User: A glutamate on this target, a HAD family hydrolase from Parachlamydiaceae, faces the very start of my 83-residue minibinder. What does it do there, and what surrounds it?

Target: MKKKLIIFDCDGVLVDSEYIASRIFSEALLSYGYTISTEESIKRFTGVNEHDARQMILNEASINIPENYWALEQPKLHKAYETELTSLMLPVLEMLDILELPRCVASNSSRSHVANCLKLSQQSTYFAERAIFTSQQVKKPKPAPDLFLFAASEMGFKPEECIVVEDSATGAQAAVAAGMDVLVFLGGSHASHEWYRSHIAHYGKPIVSSCQELLEAIFQALNSNID

Starting binder: MDAMFEFIERLAEKGRLKKAFFLILILFVIFEADGSFRRDSFSRIYGGFEFNPDMDEEDIREMIRLLRENPDEFVDYLERYLR

Computed backbone of the complex, before any changes:
């Protein structure tokens, strides 16, 4: 199959944002009396929505976390991103730019969040404005296939022509449901732990742990195009 | 790494020498950084090296060989060749 489009998730793939968010989250929980380290919060709450996380904490510790707690923490989170957010994908994006290979972003986050992350990480120039897609544009977010199918369609490519780069079980499920190849990228600081690798390995999809490994996988696919 | 070098060699065989050259330079930066990227990593490429239009396929293969086997000589080769 000819590969013609690379579809990137944003958080944990383009930017090293998930550890920062988890730290702010664990600090917020401490302010309500619930003690948890950043690493343990990632382990426990990754993939868990806000309502379910609050219920888990209530059941475990009898601590009632306010429904609006995360909205209250957004200014602190944004300030942390301004000083701490780093890129994960610059060398890959630079090589794709030289190759003139189409790429886009597909994220469950808001457009403003994605745009801000790209700006802060100096990766905005690698993506046209029309190449940023978010779940607000589709009926169902990841793990449903809707967002990836929409992104491929808007970019003018068939699902079998796409490679998705994701860091999460939810994103990998969405790519499979869309009929797309997926490379699971574990180069983000949130994904550096063996328990995270073990969790994601159950999905049986190719794992790459660095930009070098990701590039090798991409070039393997591109070499197949040349025949 | 083998797939990356294979792709670059195929570009050179097809006459896409400028593209092959810059892909090799990006790989050099990736290898030199040893997984540690800074915001100015790419300015070293675009501020320091120029494509030589007299370059041929064998020059690309030699650059790949040097990058693979002796990166210290890689820069010396570029500076002598690219004048």
């Amino acid at each position: 199959m000819k590969k013609k489009l690379i579809i990137f998730d944003c958080d944990g793939v383009l930017v090293d944002s998930e550890y920062i968010a988890s730290r702010i989250f664990s600090e917020a929980l401490l302010s309500y009396g619930y003690t948890i380290s950043t690493e343990e919060s990632i382990k426990r709450f990754t993939g868990v929505n806000e309502h379910d996380a609050r219920q888990m904490i209530l059941n475990e510790a009898s601590i009632n976390i306010p429904e609006n707690y995360w909205a209250l923490e957004q200014p602190k989170l944004h300030k942390a991103y301004e000083t701490e957010l780093t890129s994960l994908m610059l060398p890959v994006l630079e090589m794709l730019d030289i190759l003139e290979l189409p790429r886009c972003v597909a994220s469950n986050s808001s457009r403003s969040h994605v745009a801000n992350c790209l700006k802060l990480s100096q990766q905005s120039t690698y993506f046209a404005e029309r190449a940023i897609f978010t779940s607000q544009q589709v009926k169902k977010p990841k793990p449903a296939p809707d967002l990836f199918l929409f992104a491929a369609s808007e970019m003018g490519f068939k699902p079998e022509e796409c490679i998705v780069v994701e860091d999460s079980a939810t994103g990998a499920q969405a790519a499979v449901a869309a009929g797309m190849d997926v490379l699971v990228f574990l180069g983000g600081s949130h994904a550096s732990h063996e328990w995270y690798r073990s969790h994601i390995a159950h999905y049986g999809k190719p794992i790459v742990s660095s930009c070098q490994e990701l590039l090798e996988a991409i070039f393997q696919a591109l070499n197949s195009n040349i025949d | 790494m083998d797939a990356m070098f294979e792709f670059i060699e195929r570009l050179a065989e097809k006459g896409r020498l400028k593209k092959a050259f810059f892909l090799i330079l990006i790989l050099f930066v990736i290898f030199e950084a040893d997984g540690s990227f800074r915001r100015d990593s790419f300015s070293r490429i675009y501020g320091g090296f120029e494509f030589n239009p007299d370059m041929d396929e064998e020059d690309i293969r030699e650059m790949i060989r040097l990058l693979r086997e002796n990166p210290d000589e890689f820069v010396d080769y570029l500076e002598r060749y690219l004048r």

Reply: All structures and binding effects here are computed, not measured. That glutamate, the target's E216, hydrogen-bonds to the backbone where binder helix 1 begins. Nearby, the binder's F7 rests against the target's L99, F219, L222 and N223. Helix 2 covers the target's P91, M95 and I98, and helix 3 reaches its E94. Residues numbered above 83 always belong to the target, and swaps are always in the binder. Each round is compared with the reference, the best design so far.

User: Is it correct to say that R10V+L23F+I26V outperforms the starting design?

Reply: Incorrect; it is predicted to underperform badly. Originally, R10 hydrogen-bonds to the backbone of N223, while L23 and I26 cover M95 and I98. The variant cannot be placed reliably on the target, so no single swap can be blamed. The start remains the reference.

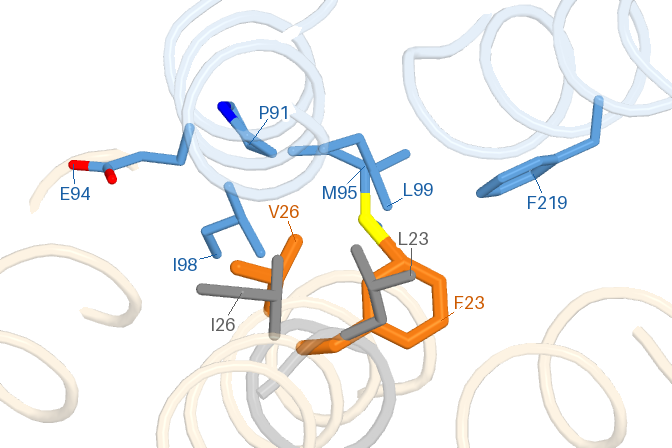
I26V and L23F near the target's M95, I98 and L99, with old side chains gray, new ones orange and target residues blue. These views use one predicted model apiece and draw its polar contacts as dashes; only those that persist from model to model count as bonds in the text.

User: Would L27Y hurt how this binder sticks?

Reply: No, it is predicted to help, and it becomes the reference. In helix 2, leucine lies against M95, whereas tyrosine only grazes M95 and Q212. The binder's F31 gains L215, while its M1 and M4 lose backbone bonds to E216. A ring with a polar tip may suit this partly polar spot, but the contacts do not clearly explain the gain.

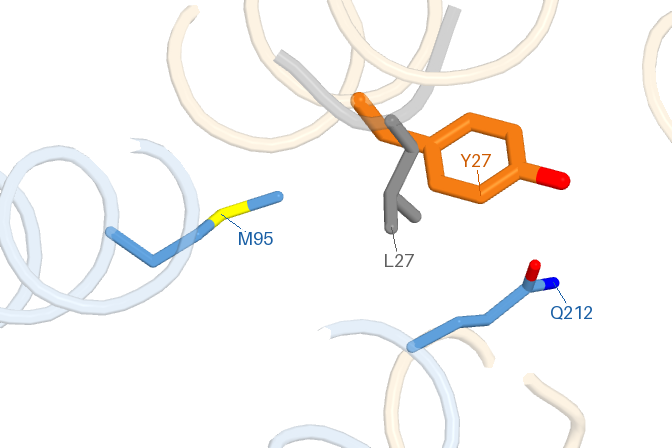
L27Y beside the target's M95 and Q212.

User: Does M4T do anything to binding at all?

Reply: Yes, it weakens predicted binding and is set aside. Methionine, early in helix 1, touches F219. Threonine keeps that contact and adds backbone and side-chain hydrogen bonds to E216. That looks favorable, so the contacts leave the loss unexplained.

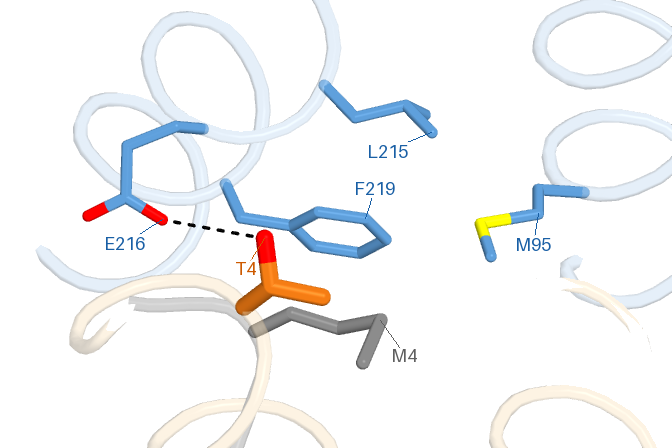
M4T with the target's L215, E216 and F219.

User: How would you characterise the impact of F7M on the bound state?

Reply: The modelled bound state is destabilised, so F7 stays. Methionine keeps F219 and L222 but lets go of L99 and N223, and the neighboring E6 and R10 also lose contacts. A broad, rigid ring probably fills this hydrophobic patch better than a flexible chain.

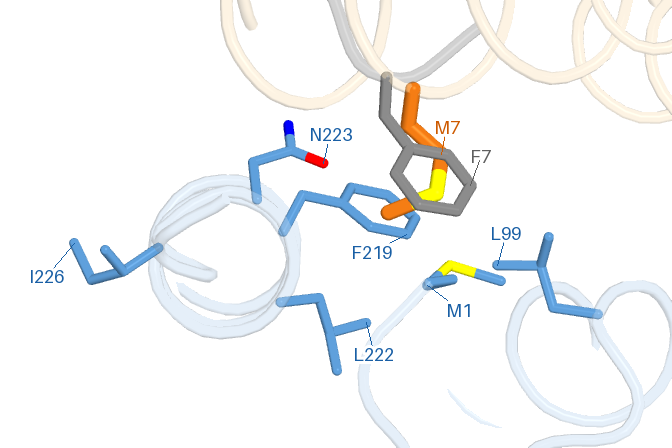
F7M among the target's L99, F219, L222 and N223.

User: Is it correct that M4T+I26V+F31L outperforms the reference?

Reply: Correct; it is predicted to bind better, and all three swaps carry forward. T4 again bonds to E216. V26 touches P91, E94 and M95, where the reference's isoleucine meets only M95. L31 just brushes Q212, giving up phenylalanine's hold on Q212 and L215. The binder also shifts, bringing K19 onto I98, L23 onto M95 and Y27 onto L215. Smaller side chains may let helix 2 settle differently, but the credit belongs to the combination.

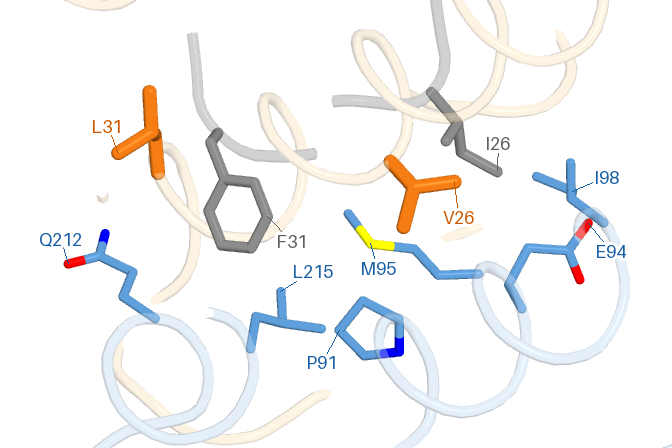
I26V and F31L with the target's P91, E94, M95, Q212 and L215.

User: Would F5E hurt the binder's grip?

Reply: Yes, it is predicted to hurt, so F5 stays. Neither side chain at this helix 1 position keeps steady contact with the target, yet F37 loses C211, and F42 loses L90 and P91. The effect is presumably indirect, perhaps through the binder's own packing or its added negative charge.

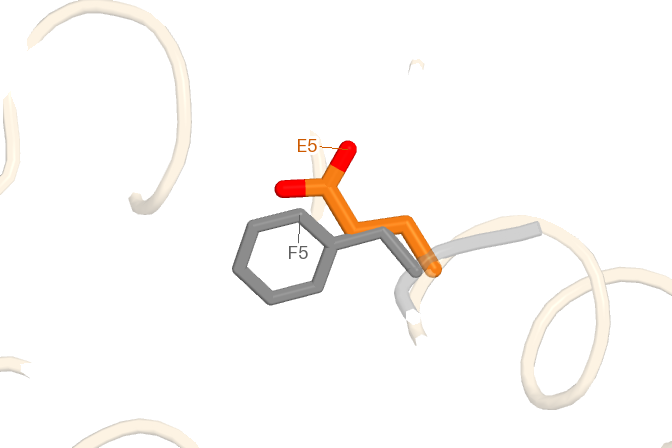
F5E, with no target residue close enough to be drawn.

User: Does I30M make any difference?

Reply: Yes, it strengthens predicted binding and joins the reference. Isoleucine in helix 2 meets P91, C211 and Q212. Methionine keeps these and also reaches L215, which Y27 releases, while R39 gains Y126. An unbranched, flexible side chain may fit better between these target helices.

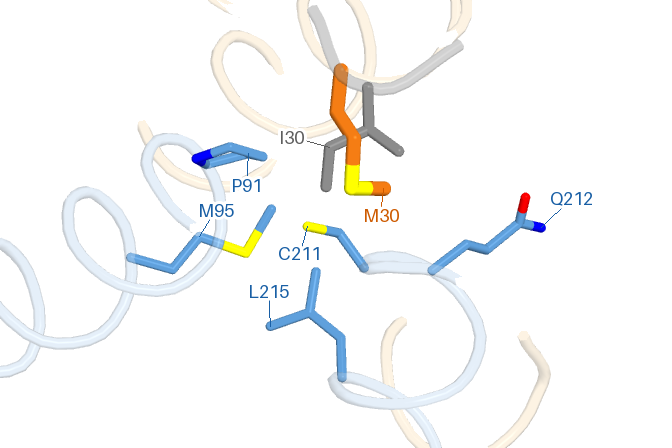
I30M among the target's P91, C211, Q212 and L215.

User: What does F7M do to the bound state in this reference?

Reply: It is again predicted to destabilise it and is dropped. Methionine now touches L99, F219 and I226 but lacks the ring's contacts with L222 and N223. The binder's A3 and E6 also lose N223, and K19 loses its salt bridge to E100. In both backgrounds, the ring seems to help seat helix 1 against N223.

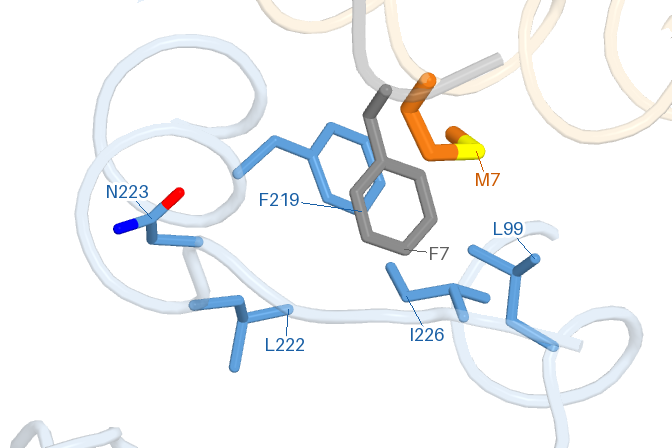
F7M with the target's L99, F219, L222, N223 and I226.

User: Is it fair to say that T4N outperforms the reference?

Reply: No, it is predicted to do far worse, so T4 stays. Threonine bonds to E216 through both backbone and side chain. Asparagine instead bonds to the backbone of Q212 and E216 and lies against L215, E216 and F219. Next door, A3 loses F219 and its backbone bonds to E216 and N223. The new contacts appear to cost the helix its anchoring.

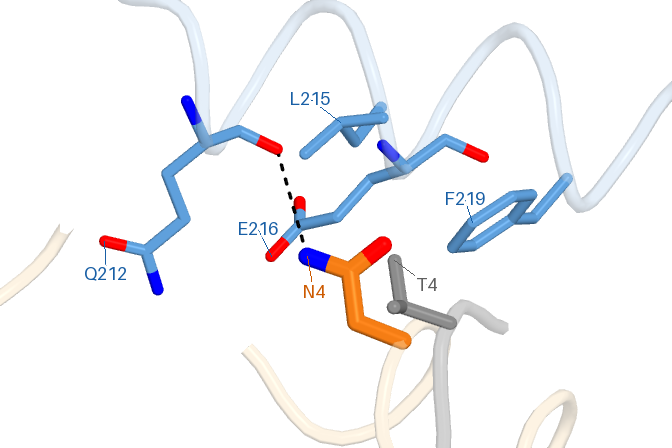
T4N beside the target's Q212, L215, E216 and F219.

User: Would F22V hurt binding?

Reply: Yes, it is expected to hurt and is not kept. In helix 2, phenylalanine only skims I98 and valine sits more firmly against it, so the local contact does not explain the result. Elsewhere, E6 loses N223 and K19 loses its salt bridge to E100, which may matter more.

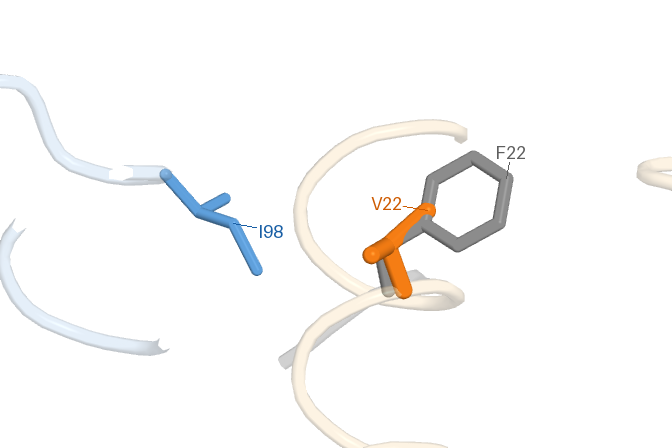
F22V next to the target's I98.

User: Does A3H do anything to binding?

Reply: Not really; it is predicted to be neutral, and A3 stays. Histidine keeps alanine's backbone bonds to E216 and N223 and its contacts with F219 and Q220, though F37 loses a backbone bond to S87. A position working largely through its backbone can plausibly tolerate a bigger side chain.

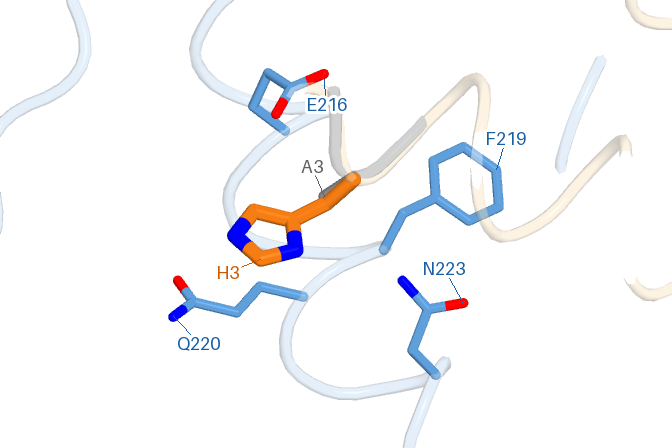
A3H with the target's E216, F219, Q220 and N223.

User: How would you characterise the impact of V26F?

Reply: The modelled bound state is greatly destabilised, so V26 stays. Phenylalanine keeps valine's contacts with P91, E94 and M95 and adds I98. However, K19 loses I98, Y27 loses Q212 and M30 loses C211. The bulky ring probably props helix 2 away from its best fit.

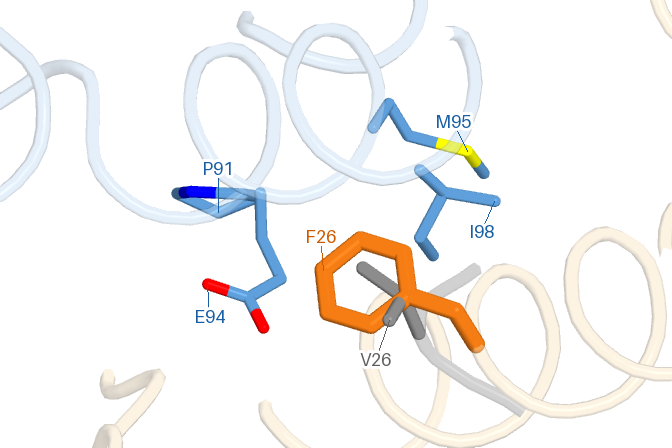
V26F against the target's P91, E94, M95 and I98.

User: Is it correct that M1N+E6Q+M30I outperforms the reference?

Reply: Incorrect; it is predicted to underperform, and none of the swaps is kept. N1 loses the backbone bond to E216, and Q6 only grazes N223, where E6 rests against it. I30 touches the same residues as M30, including L215, so reaching L215 cannot alone explain methionine's earlier advantage. The reversal may contribute, but these swaps cannot be separated.

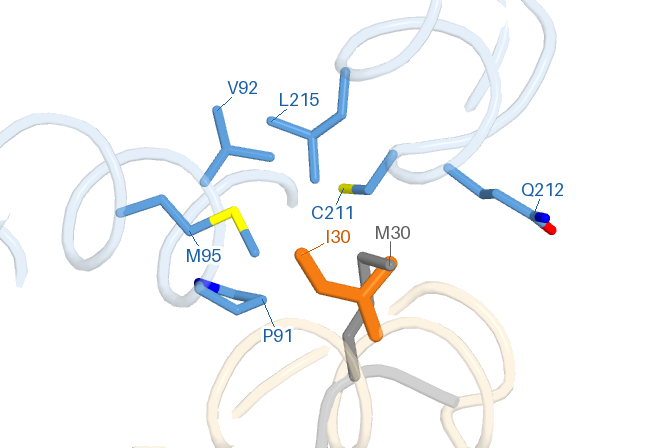
M30I among the target's P91, C211, Q212 and L215.

User: Would F42L hurt how the binder sticks?

Reply: No, it is expected to help, and it becomes the reference. In helix 3, phenylalanine touches L90, P91 and E94, while leucine keeps only E94. Elsewhere, L11 gains L99, Y27 gains L215 and L31 gains Q212, although F37 loses its bond to S87 and R39 its packing against Y126. Less bulk here may let the other helices sit closer.

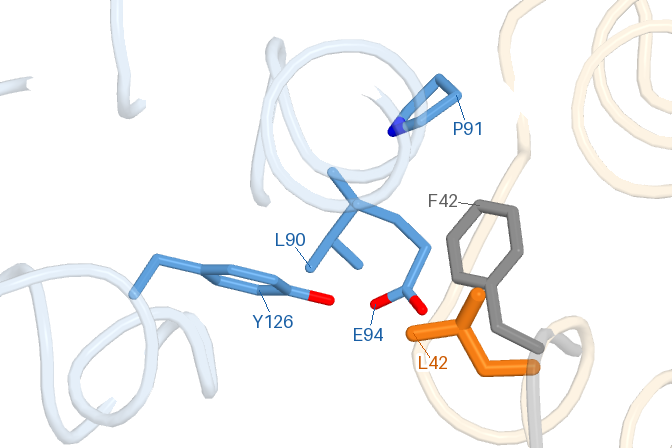
F42L near the target's L90, P91, E94 and Y126.

User: Does M1T change binding at all?

Reply: Not really; the prediction is neutral, and the reference stands. At the binder's tip, threonine keeps methionine's backbone bond to E216 and adds a contact with Q212, with no evident benefit.

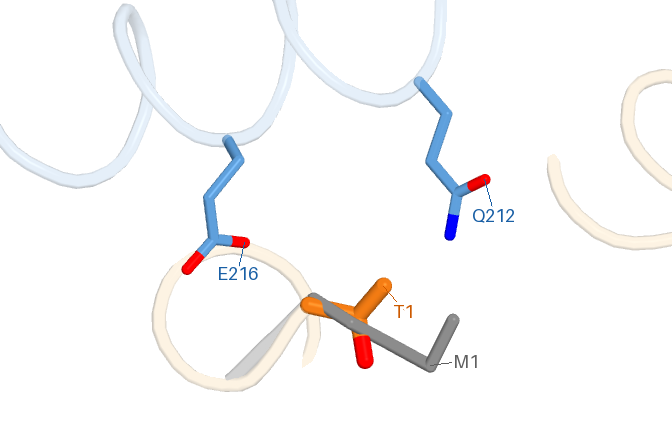
M1T beside the target's Q212 and E216.

User: What is the impact of A3T on the bound state?

Reply: Its predicted stability is essentially unaltered, so A3 stays. Threonine adds side-chain hydrogen bonds to E216 and keeps Q220, but drops alanine's contact with F219 and backbone bond to N223. D2 also loses its bond to E216. The gains and losses may cancel.

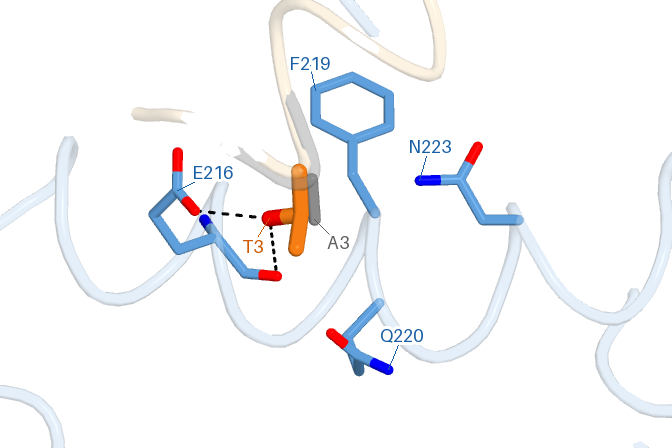
A3T with the target's E216, F219, Q220 and N223.

User: Which design comes out best overall?

Reply: The one carrying M4T+I26V+L27Y+I30M+F31L+F42L. It is predicted to bind far better than the start, and its interface is modelled with confidence.

Final binder: MDATFEFIERLAEKGRLKKAFFLILVYFVMLEADGSFRRDSLSRIYGGFEFNPDMDEEDIREMIRLLRENPDEFVDYLERYLR

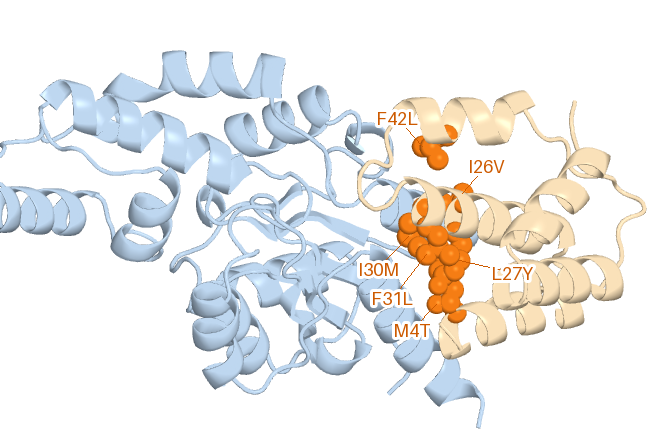
The whole final complex, with the target pale blue, the binder pale orange and side chains that differ from the start as orange spheres.

User: So what does this target want from a binder?

Reply: The predictions favor a first helix that offers its opening backbone to the target's E216, followed by an aromatic F7 against L99, F219 and L222. Binder positions 1 and 3 tolerate the single swaps tried. Position 4 strongly prefers threonine to asparagine, although threonine improves on methionine only as part of a combination.

Along helix 2, they favor hydrophobic cover for the target's P91, M95, I98 and L215: L23, a small V26, a flexible M30, and Y27, which also hydrogen-bonds to Q212. In helix 3, leucine suits position 42 better than phenylalanine. Polar links from K19 to E100, R39 to Y126 and Y46 to E94 complete the modelled interface, though no round tests them directly.

The predictions disfavor a bulky ring at 26, methionine at 7, and the swaps F5E and F22V, even though those two phenylalanines make little or no contact with the target. Extra contacts at one residue appear to count for little when its neighbors lose theirs.